# Changing a minibinder against a cyclophilin-like domain

The target is the cyclophilin TM1367-like domain-containing protein from Candidatus Hadarchaeia.

Target sequence: MARKILLKFPDFEAEVELLEKDHPELCEAIRSALPLEAAIDVWKEEIYFEIPVQMKPRKPTTRTTAGDVSYWPDGPALCVFFGRSQPVGPVETFGVIRRGLENFRRLKAGDRVRVIES

Starting binder sequence: SYEGMSEEELKEYERLLEEAKKFIKELFAKGMVLTFKQVVKKLYEYNPEMKKIQPPDIYLLYAPYIQ

Predicted complex (target, then binder):
Amino acid sequence: MARKILLKFPDFEAEVELLEKDHPELCEAIRSALPLEAAIDVWKEEIYFEIPVQMKPRKPTTRTTAGDVSYWPDGPALCVFFGRSQPVGPVETFGVIRRGLENFRRLKAGDRVRVIES
Amino acid sequence: SYEGMSEEELKEYERLLEEAKKFIKELFAKGMVLTFKQVVKKLYEYNPEMKKIQPPDIYLLYAPYIQ
């Protein structure tokens, strides 16, 4: 069973399944940085926040779909895609939102997120 | 079309983007080798109003120079 992390916002949470089979190094780096807290920003149909993880992506992509949870090394940031928006540069998609994605459209810049292991 | 911006705010945003584009072009024309965070730092030192630009939009101006 794949490990999960939670993205906790003031009035809802989202559950992320970690894609550990295909992204073992990045998933471990993310888990090792938890727990963490940040203020999000919103860019198109994407939220992102800086995380204390610096590494070269092993399996970068320039295409994402709604529900993708990705690492943007140039932030460095954790990104959640919730529409048709695409990343501005290479990201490594290391997780997928399994619960709570429908709530992301109401998030605003400055909202607090807390990220914990589930 | 950023949410919550007036027409005047959007015009100022676009002006800042164009100014940032020119500045970044000059940095790389000098042969500098810079990371994204270094470019952002130099941009903010050049004009603090550039903090109004969202980092992903700055990245779009920077990305052509790192291929």
């Amino acid at each position: 069973m794949a490990r999960k992390i939670l993205l906790k916002f003031p009035d809802f949470e989202a559950e992320v399944e970690l894609l550990e089979k295909d992204h073992p190094e990045l998933c471990e780096a993310i888990r090792s940085a938890l727990p963490l807290e940040a203020a999000i920003d919103v860019w198109k149909e994407e939220i992102y926040f800086e995380i204390p993880v610096q590494m070269k992506p092993r399996k970068p992509t320039t295409r994402t779909t709604a529900g993708d949870v990705s690492y943007w090394p140039d932030g460095p940031a954790l990104c959640v895609f919730f529409g048709r928006s695409q990343p501005v540069g290479p990201v490594e998609t290391f997780g997928v939102i399994r619960r709570g994605l429908e709530n992301f459209r109401r998030l605003k810049a400055g909202d607090r997120v807390r990220v914990i292991e589930s | 079309s950023y949410e919550g911006m007036s027409e005047e705010e959007l015009k100022e945003y676009e002006r800042l983007l164009e100014e940032a584009k020119k500045f970044i072009k000059e940095l790389f024309a000098k042969g500098m080798v810079l990371t994204f965070k270094q470019v952002v730092k130099k941009l903010y030192e050049y004009n603090p109003e550039m903090k109004k630009i969202q980092p992903p939009d700055i990245y779009l101006l920077y990305a052509p120079y790192i291929q």

All structures and outcomes here are computed predictions, with no affinity measurements behind them.

## 1. Gln54 to Leu

The binder's loop residue Gln54 hydrogen-bonds to the backbone of target Val42 and rests against Trp43. What happens if it becomes Leu?

Prediction: Predicted affinity decreases sharply, and the mutant cannot be placed reliably on the target. Leu has no polar group to reach the backbone, a bond the starting design may depend on. The starting design remains the parent sequence, on which the next change is made.

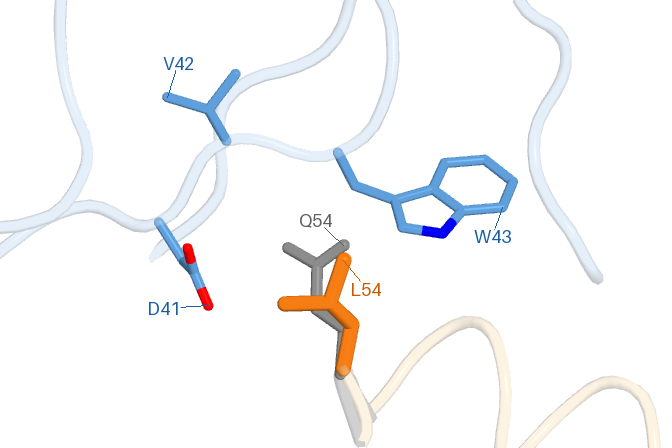
Gln54 to Leu, laid onto the parent's pose near target Asp41, Val42 and Trp43, with the old side chain gray, the new one orange and target residues blue. Throughout, dashed lines are the polar contacts of just the one model drawn; the text counts only contacts that most of the models share.

## 2. Phe36 to His

In the binder's second helix, Phe36 lies against target Trp72 and Asp74. Can His take its place?

Prediction: Predicted affinity decreases, so the change is dropped. The binding arrangement becomes uncertain, but the smaller, more polar ring is probably a poorer partner for the tryptophan.

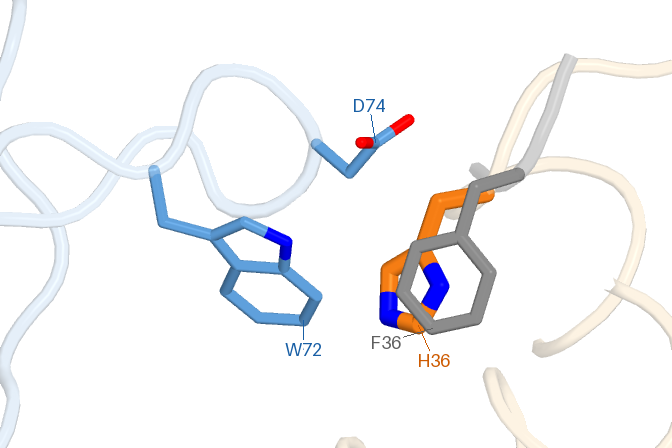
Phe36 to His, with target Trp72 and Asp74.

## 3. Tyr59 to Glu

Tyr59, in the binder's fourth helix, spans target Trp72, Asp74, Val88 and Gly89. How does Glu fare here?

Prediction: There is a large decrease in predicted affinity, and the parent sequence stays. No trustworthy complex emerges. Glu removes a broad aromatic surface and would bring a negative charge near Asp74, either of which could be costly.

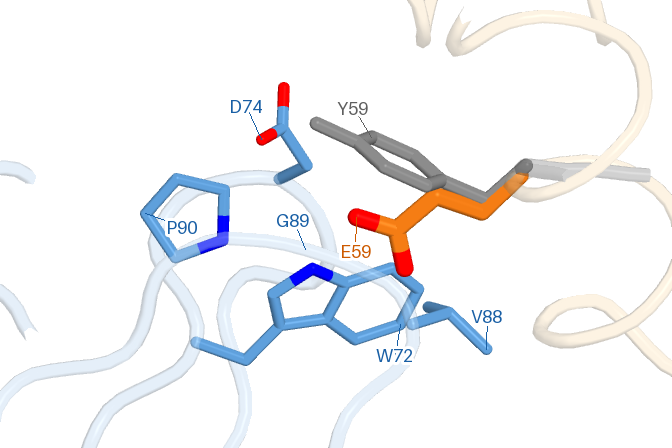
Tyr59 to Glu, laid onto the parent's pose by target Trp72, Asp74, Val88, Gly89 and Pro90.

## 4. Lys37 to Gln and Pro55 to Leu

Binder Lys37, in the second helix, forms a salt bridge with target Glu50. Pro55, in the fourth, only grazes target Tyr48 and Trp72. What does changing both do?

Prediction: Predicted affinity increases, and this mutant becomes the parent sequence. Gln37 trades the salt bridge for a hydrogen bond to the backbone of target Asp74. Leu55 nestles against Tyr48 and Trp72, and its backbone hydrogen-bonds to Tyr48. Unlike proline, leucine has a backbone NH to donate, which may help. Either change, or both, could account for the gain.

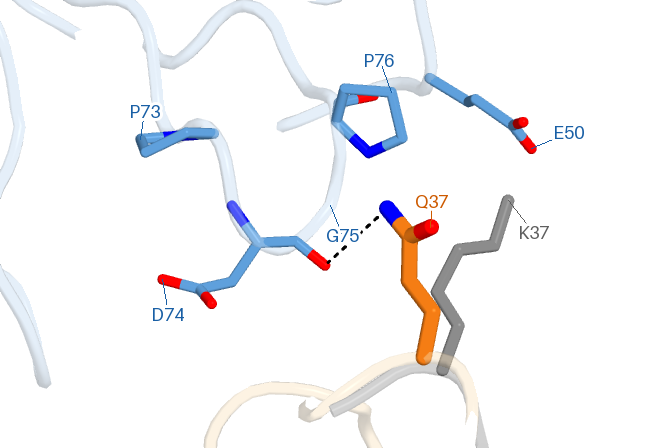
Lys37 to Gln, with target Glu50, Pro73, Asp74, Gly75 and Pro76.

## 5. Gln37 to Lys and Leu55 to Lys

Binder Gln37 now bonds to the target's Asp74 backbone, while Leu55 meets Tyr48 and Trp72. What if both become Lys?

Prediction: Predicted affinity decreases, and neither change is kept. Lys37 does not recover the salt bridge and merely brushes the target's Gln54 and Pro76. Lys55 keeps the backbone bond and the Trp72 contact but no longer packs against Tyr48. The lost contacts or the added positive charge may be responsible.

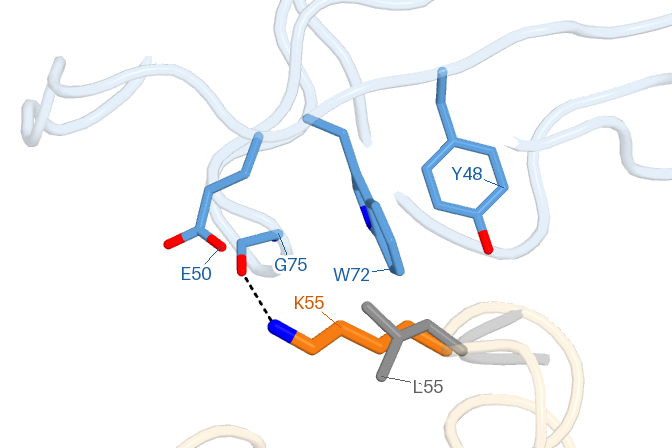
Leu55 to Lys, with target Tyr48, Glu50, Trp72 and Gly75.

## 6. Gln54 to Leu

In the current parent sequence, binder Gln54 hydrogen-bonds to target Asp41 as well as the Val42 backbone, and still touches Trp43. What does Leu do in this setting?

Prediction: Predicted affinity is about the same, and Gln stays. Leu54 gives up the hydrogen bonds but sits against Asp41 and Trp43. The contrast with the first mutant suggests that Gln37 and Leu55 leave the interface less dependent on these bonds.

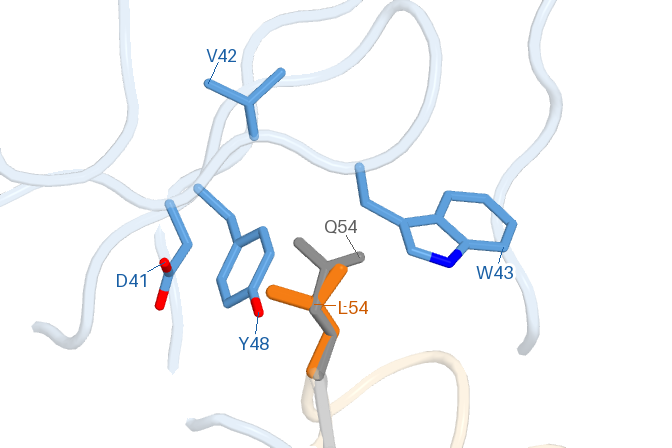
Gln54 to Leu, with target Asp41, Val42, Trp43 and Tyr48.

## 7. Gln54 to Tyr and Leu55 to Tyr

Binder Gln54 faces target Asp41, Val42 and Trp43, and Leu55 faces Tyr48 and Trp72. How does a pair of tyrosines compare?

Prediction: Predicted affinity decreases steeply, so the parent sequence stands. The mutant has no dependable position on the target. Adjacent bulky rings may crowd the target's aromatic side chains, though neither change can be singled out.

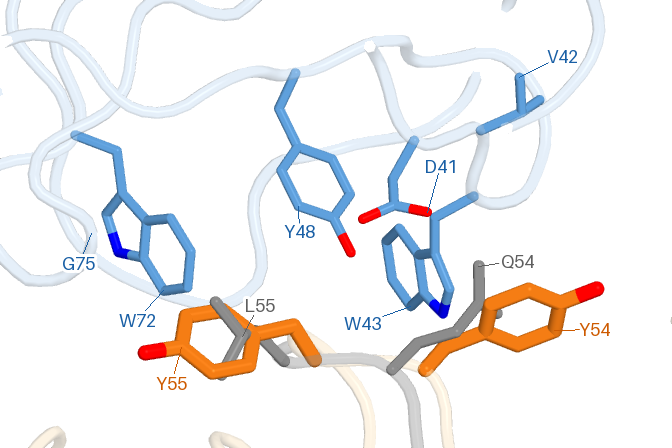
Gln54 to Tyr and Leu55 to Tyr, with target Asp41, Val42, Trp43, Tyr48, Trp72 and Gly75.

## 8. Phe28 to Tyr and Gln37 to Ser

Phe28, in the binder's first helix, makes no lasting target contact, while Gln37 reaches the target's Asp74 backbone. What follows from Tyr and Ser at these positions?

Prediction: A large decrease in predicted affinity rules out the pair. Neither new residue holds a contact with the target. Ser is probably too short to reach the loop, and the hydroxyl on Tyr28 might also disturb the binder's own packing.

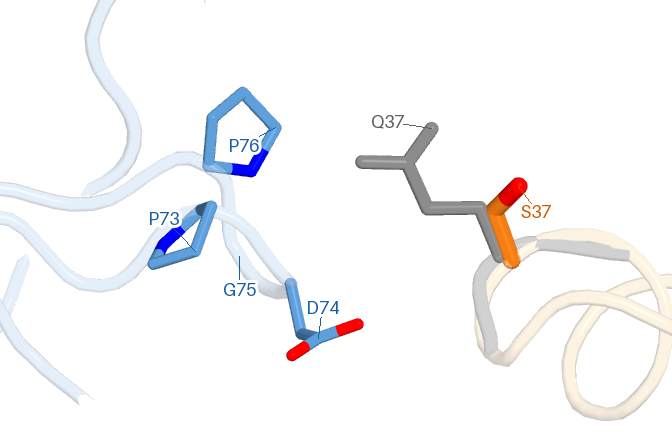
Gln37 to Ser, with target Pro73, Asp74, Gly75 and Pro76.

## 9. Leu27 to Met

Leu27, also in the binder's first helix, has no stable contact with the target. Does Met make a difference?

Prediction: Predicted affinity is essentially unchanged, and Leu is retained. Met27 also stays clear of the target, as might be expected for a swap between similar hydrophobic residues away from the interface.

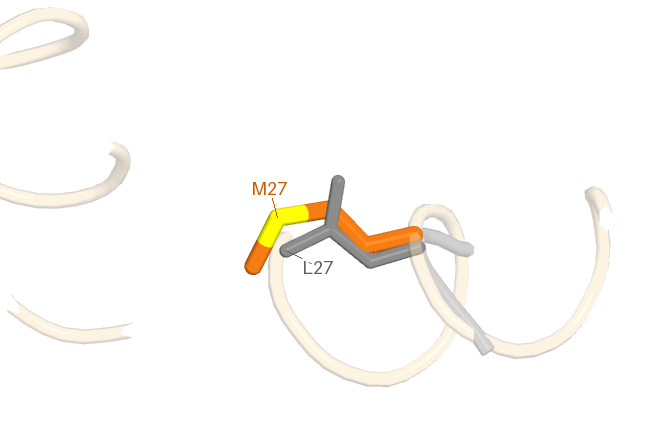
Leu27 to Met, with no target residue close enough to draw.

## 10. Pro56 to Leu

Pro56, in the binder's fourth helix, sits among target Trp43, Tyr48 and Val88. How does Leu suit this spot?

Prediction: Predicted affinity decreases greatly, and Pro stays. The mutant's placement is unreliable. Since Leu is also hydrophobic, the site probably depends on proline's compact ring or the backbone shape it imposes.

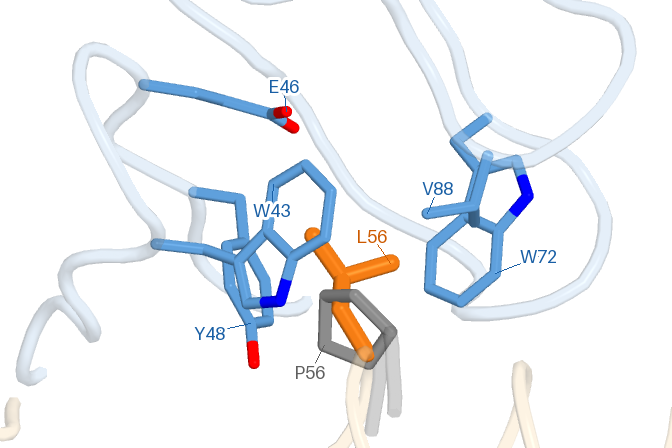
Pro56 to Leu, with target Trp43, Glu46, Tyr48, Trp72 and Val88.

## 11. Phe36 to Ala and Leu60 to Phe

Binder Phe36 covers target Trp72 and Asp74, and Leu60, in the fourth helix, touches target Val88. What if the first shrinks and the second grows?

Prediction: The decrease in predicted affinity is large, and both changes are discarded. Ala36 touches Asp74 but loses Trp72, while Phe60 still meets Val88. Binder Tyr62 gains a hydrogen bond to Asp74, but binder Gln54 and Asp57 lose hold of Trp43, and Tyr59 leaves Asp74. Such scattered losses suggest that the whole binder shifts.

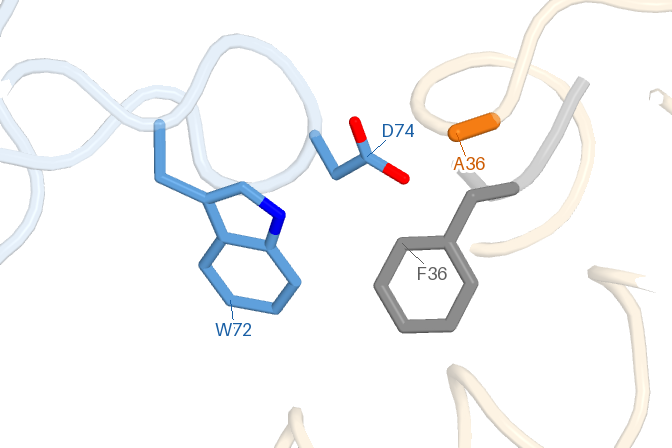
Phe36 to Ala, with target Trp72 and Asp74.

## 12. Pro56 to Asn and Asp57 to Asn

Binder Pro56 contacts target Trp43, Tyr48 and Val88, and its neighbor Asp57 hydrogen-bonds to Trp43. Can Asn serve at both positions?

Prediction: Predicted affinity decreases sharply, leaving the parent sequence in place. No convincing complex is found. Losing the proline could be enough, as the tenth mutant suggests, so this says little about Asp57 itself.

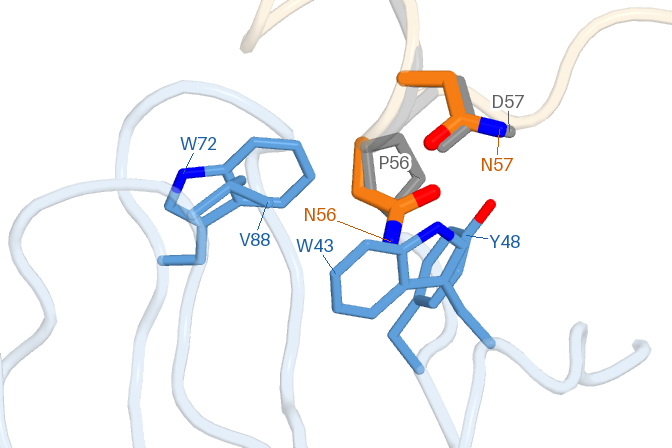
Pro56 to Asn and Asp57 to Asn, laid onto the parent's pose by target Trp43, Tyr48, Trp72 and Val88.

## 13. Ser1 to Tyr and Gln54 to Phe

Ser1, at the binder's tip, makes no regular target contact. Gln54 bonds to target Asp41 and Val42 beside Trp43. What do aromatic rings do here?

Prediction: Predicted affinity decreases, and the mutant is set aside. Tyr1 reaches target Trp43 and Lys44, while Phe54 keeps only the Trp43 contact. Leu tolerates losing the same hydrogen bonds, so the bulk of Phe or the arrival of Tyr1 is a likelier cause.

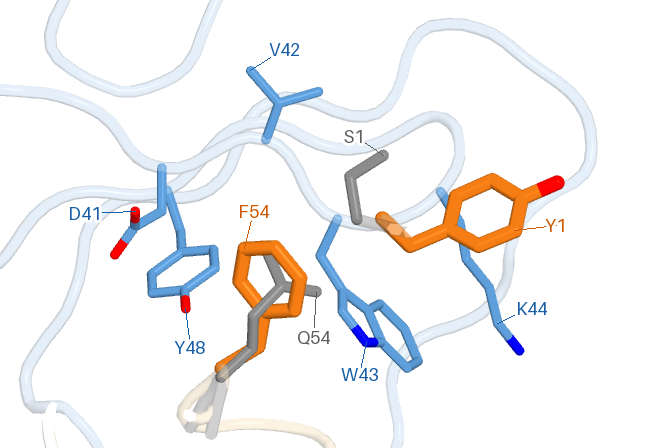
Gln54 to Phe and Ser1 to Tyr, with target Asp41, Val42, Trp43, Lys44 and Tyr48.

## 14. Leu55 to Gln

Binder Leu55 leans against target Tyr48 and Trp72, with its backbone bonded to Tyr48. What happens with a polar Gln?

Prediction: Predicted affinity holds roughly steady, and the parent sequence keeps Leu. Gln55 only skims Tyr48, while binder Gln37 gains a hydrogen bond to the backbone of target Gly75. That bond may compensate, or Leu55 may contribute less than its contacts suggest.

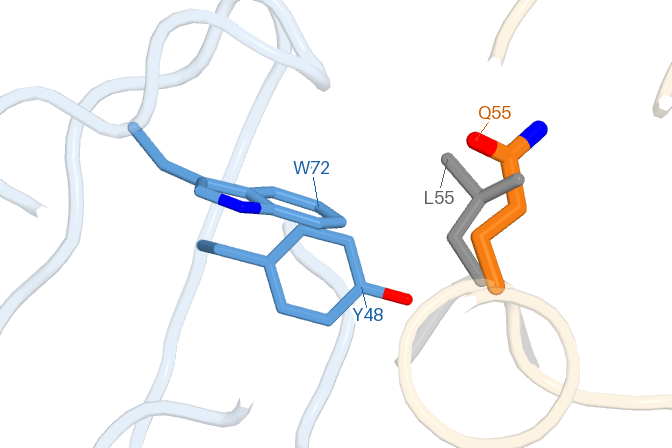
Leu55 to Gln, with target Tyr48 and Trp72.

## 15. Phe36 to Leu and Leu60 to Ala

Binder Phe36 rests against target Trp72 and Asp74, and Leu60 against Val88. What is the effect of making both smaller?

Prediction: Predicted affinity decreases, so neither change is carried forward. Leu36 keeps both partners, but Ala60 hardly reaches Val88. Binder Gln37 gains a bond to the target's Gly75 backbone, while Leu55 loses its bond to Tyr48. Reduced hydrophobic coverage at either position is a plausible cause.

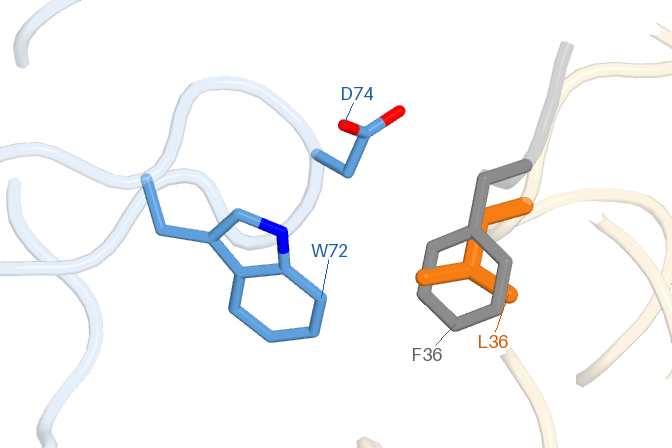
Phe36 to Leu, with target Trp72 and Asp74.

## 16. Ser1 to Ala and Pro56 to Glu

Binder Ser1 has no persistent target partner, whereas Pro56 meets target Trp43, Tyr48 and Val88. How do Ala and Glu compare?

Prediction: Predicted affinity decreases markedly, the docking becomes uncertain, and the parent sequence is kept. Glu56 is the likelier cause, since it would put a charge in a hydrophobic site near target Glu46, and the other mutants lacking Pro56 fare similarly.

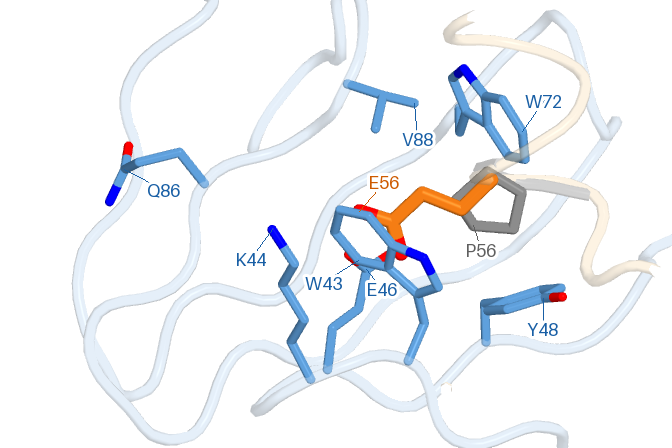
Pro56 to Glu, laid onto the parent's pose by target Trp43, Lys44, Glu46, Tyr48, Trp72, Gln86 and Val88.

## 17. Gln38 to Glu

Gln38, in the binder's second helix, forms no sustained contact with the target. Does a negative charge here matter?

Prediction: Predicted affinity increases, and this mutant becomes the parent sequence. Glu38 does not engage the target either, although binder Gln54 now also presses against target Asp41. The contacts do not clearly explain the gain, which may be an indirect effect on the binder's shape.

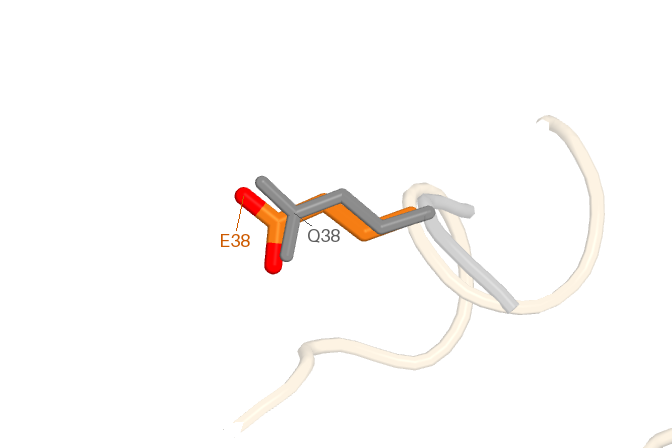
Gln38 to Glu, with no target residue close enough to draw.

## What this target wants from a binder

The best design carries Lys37 to Gln, Gln38 to Glu and Pro55 to Leu. Its predicted affinity is far higher than the starting design's, and its interface is modelled with confidence.

Final binder sequence: SYEGMSEEELKEYERLLEEAKKFIKELFAKGMVLTFQEVVKKLYEYNPEMKKIQLPDIYLLYAPYIQ

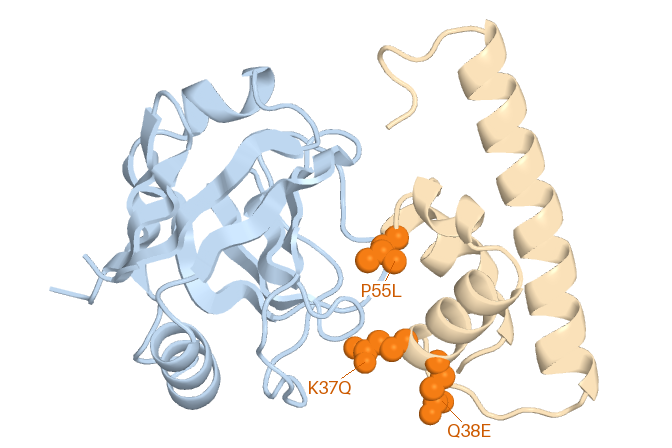
The final complex, with the target pale blue, the binder pale orange and side chains that differ from the start as orange spheres.

The predictions favor close hydrophobic coverage of target Trp43, Tyr48, Trp72 and Val88. On the binder, that means a compact Pro at 56 and aromatic rings at 36 and 59, which both meet Trp72. Leu60 covers Val88 and Asp57 hydrogen-bonds to Trp43, though neither is tested alone.

Around this core, the predictions favor neutral side chains of moderate size. Binder Gln37 reaches the backbone of the target's loop, at Pro73 in the final design. Gln54 bonds to target Asp41 and Val42, although Leu does about as well once Gln37 and Leu55 are present. Position 55 accepts Leu or Gln, and Glu is preferred at 38 despite making no direct contact.

The predictions argue against replacing Pro56, putting His at 36 or introducing Glu at 59. On the evidence of paired changes, they also discourage bulky rings at 54 and 55, Lys at 37 and 55, and shorter side chains at 36, 37 and 60.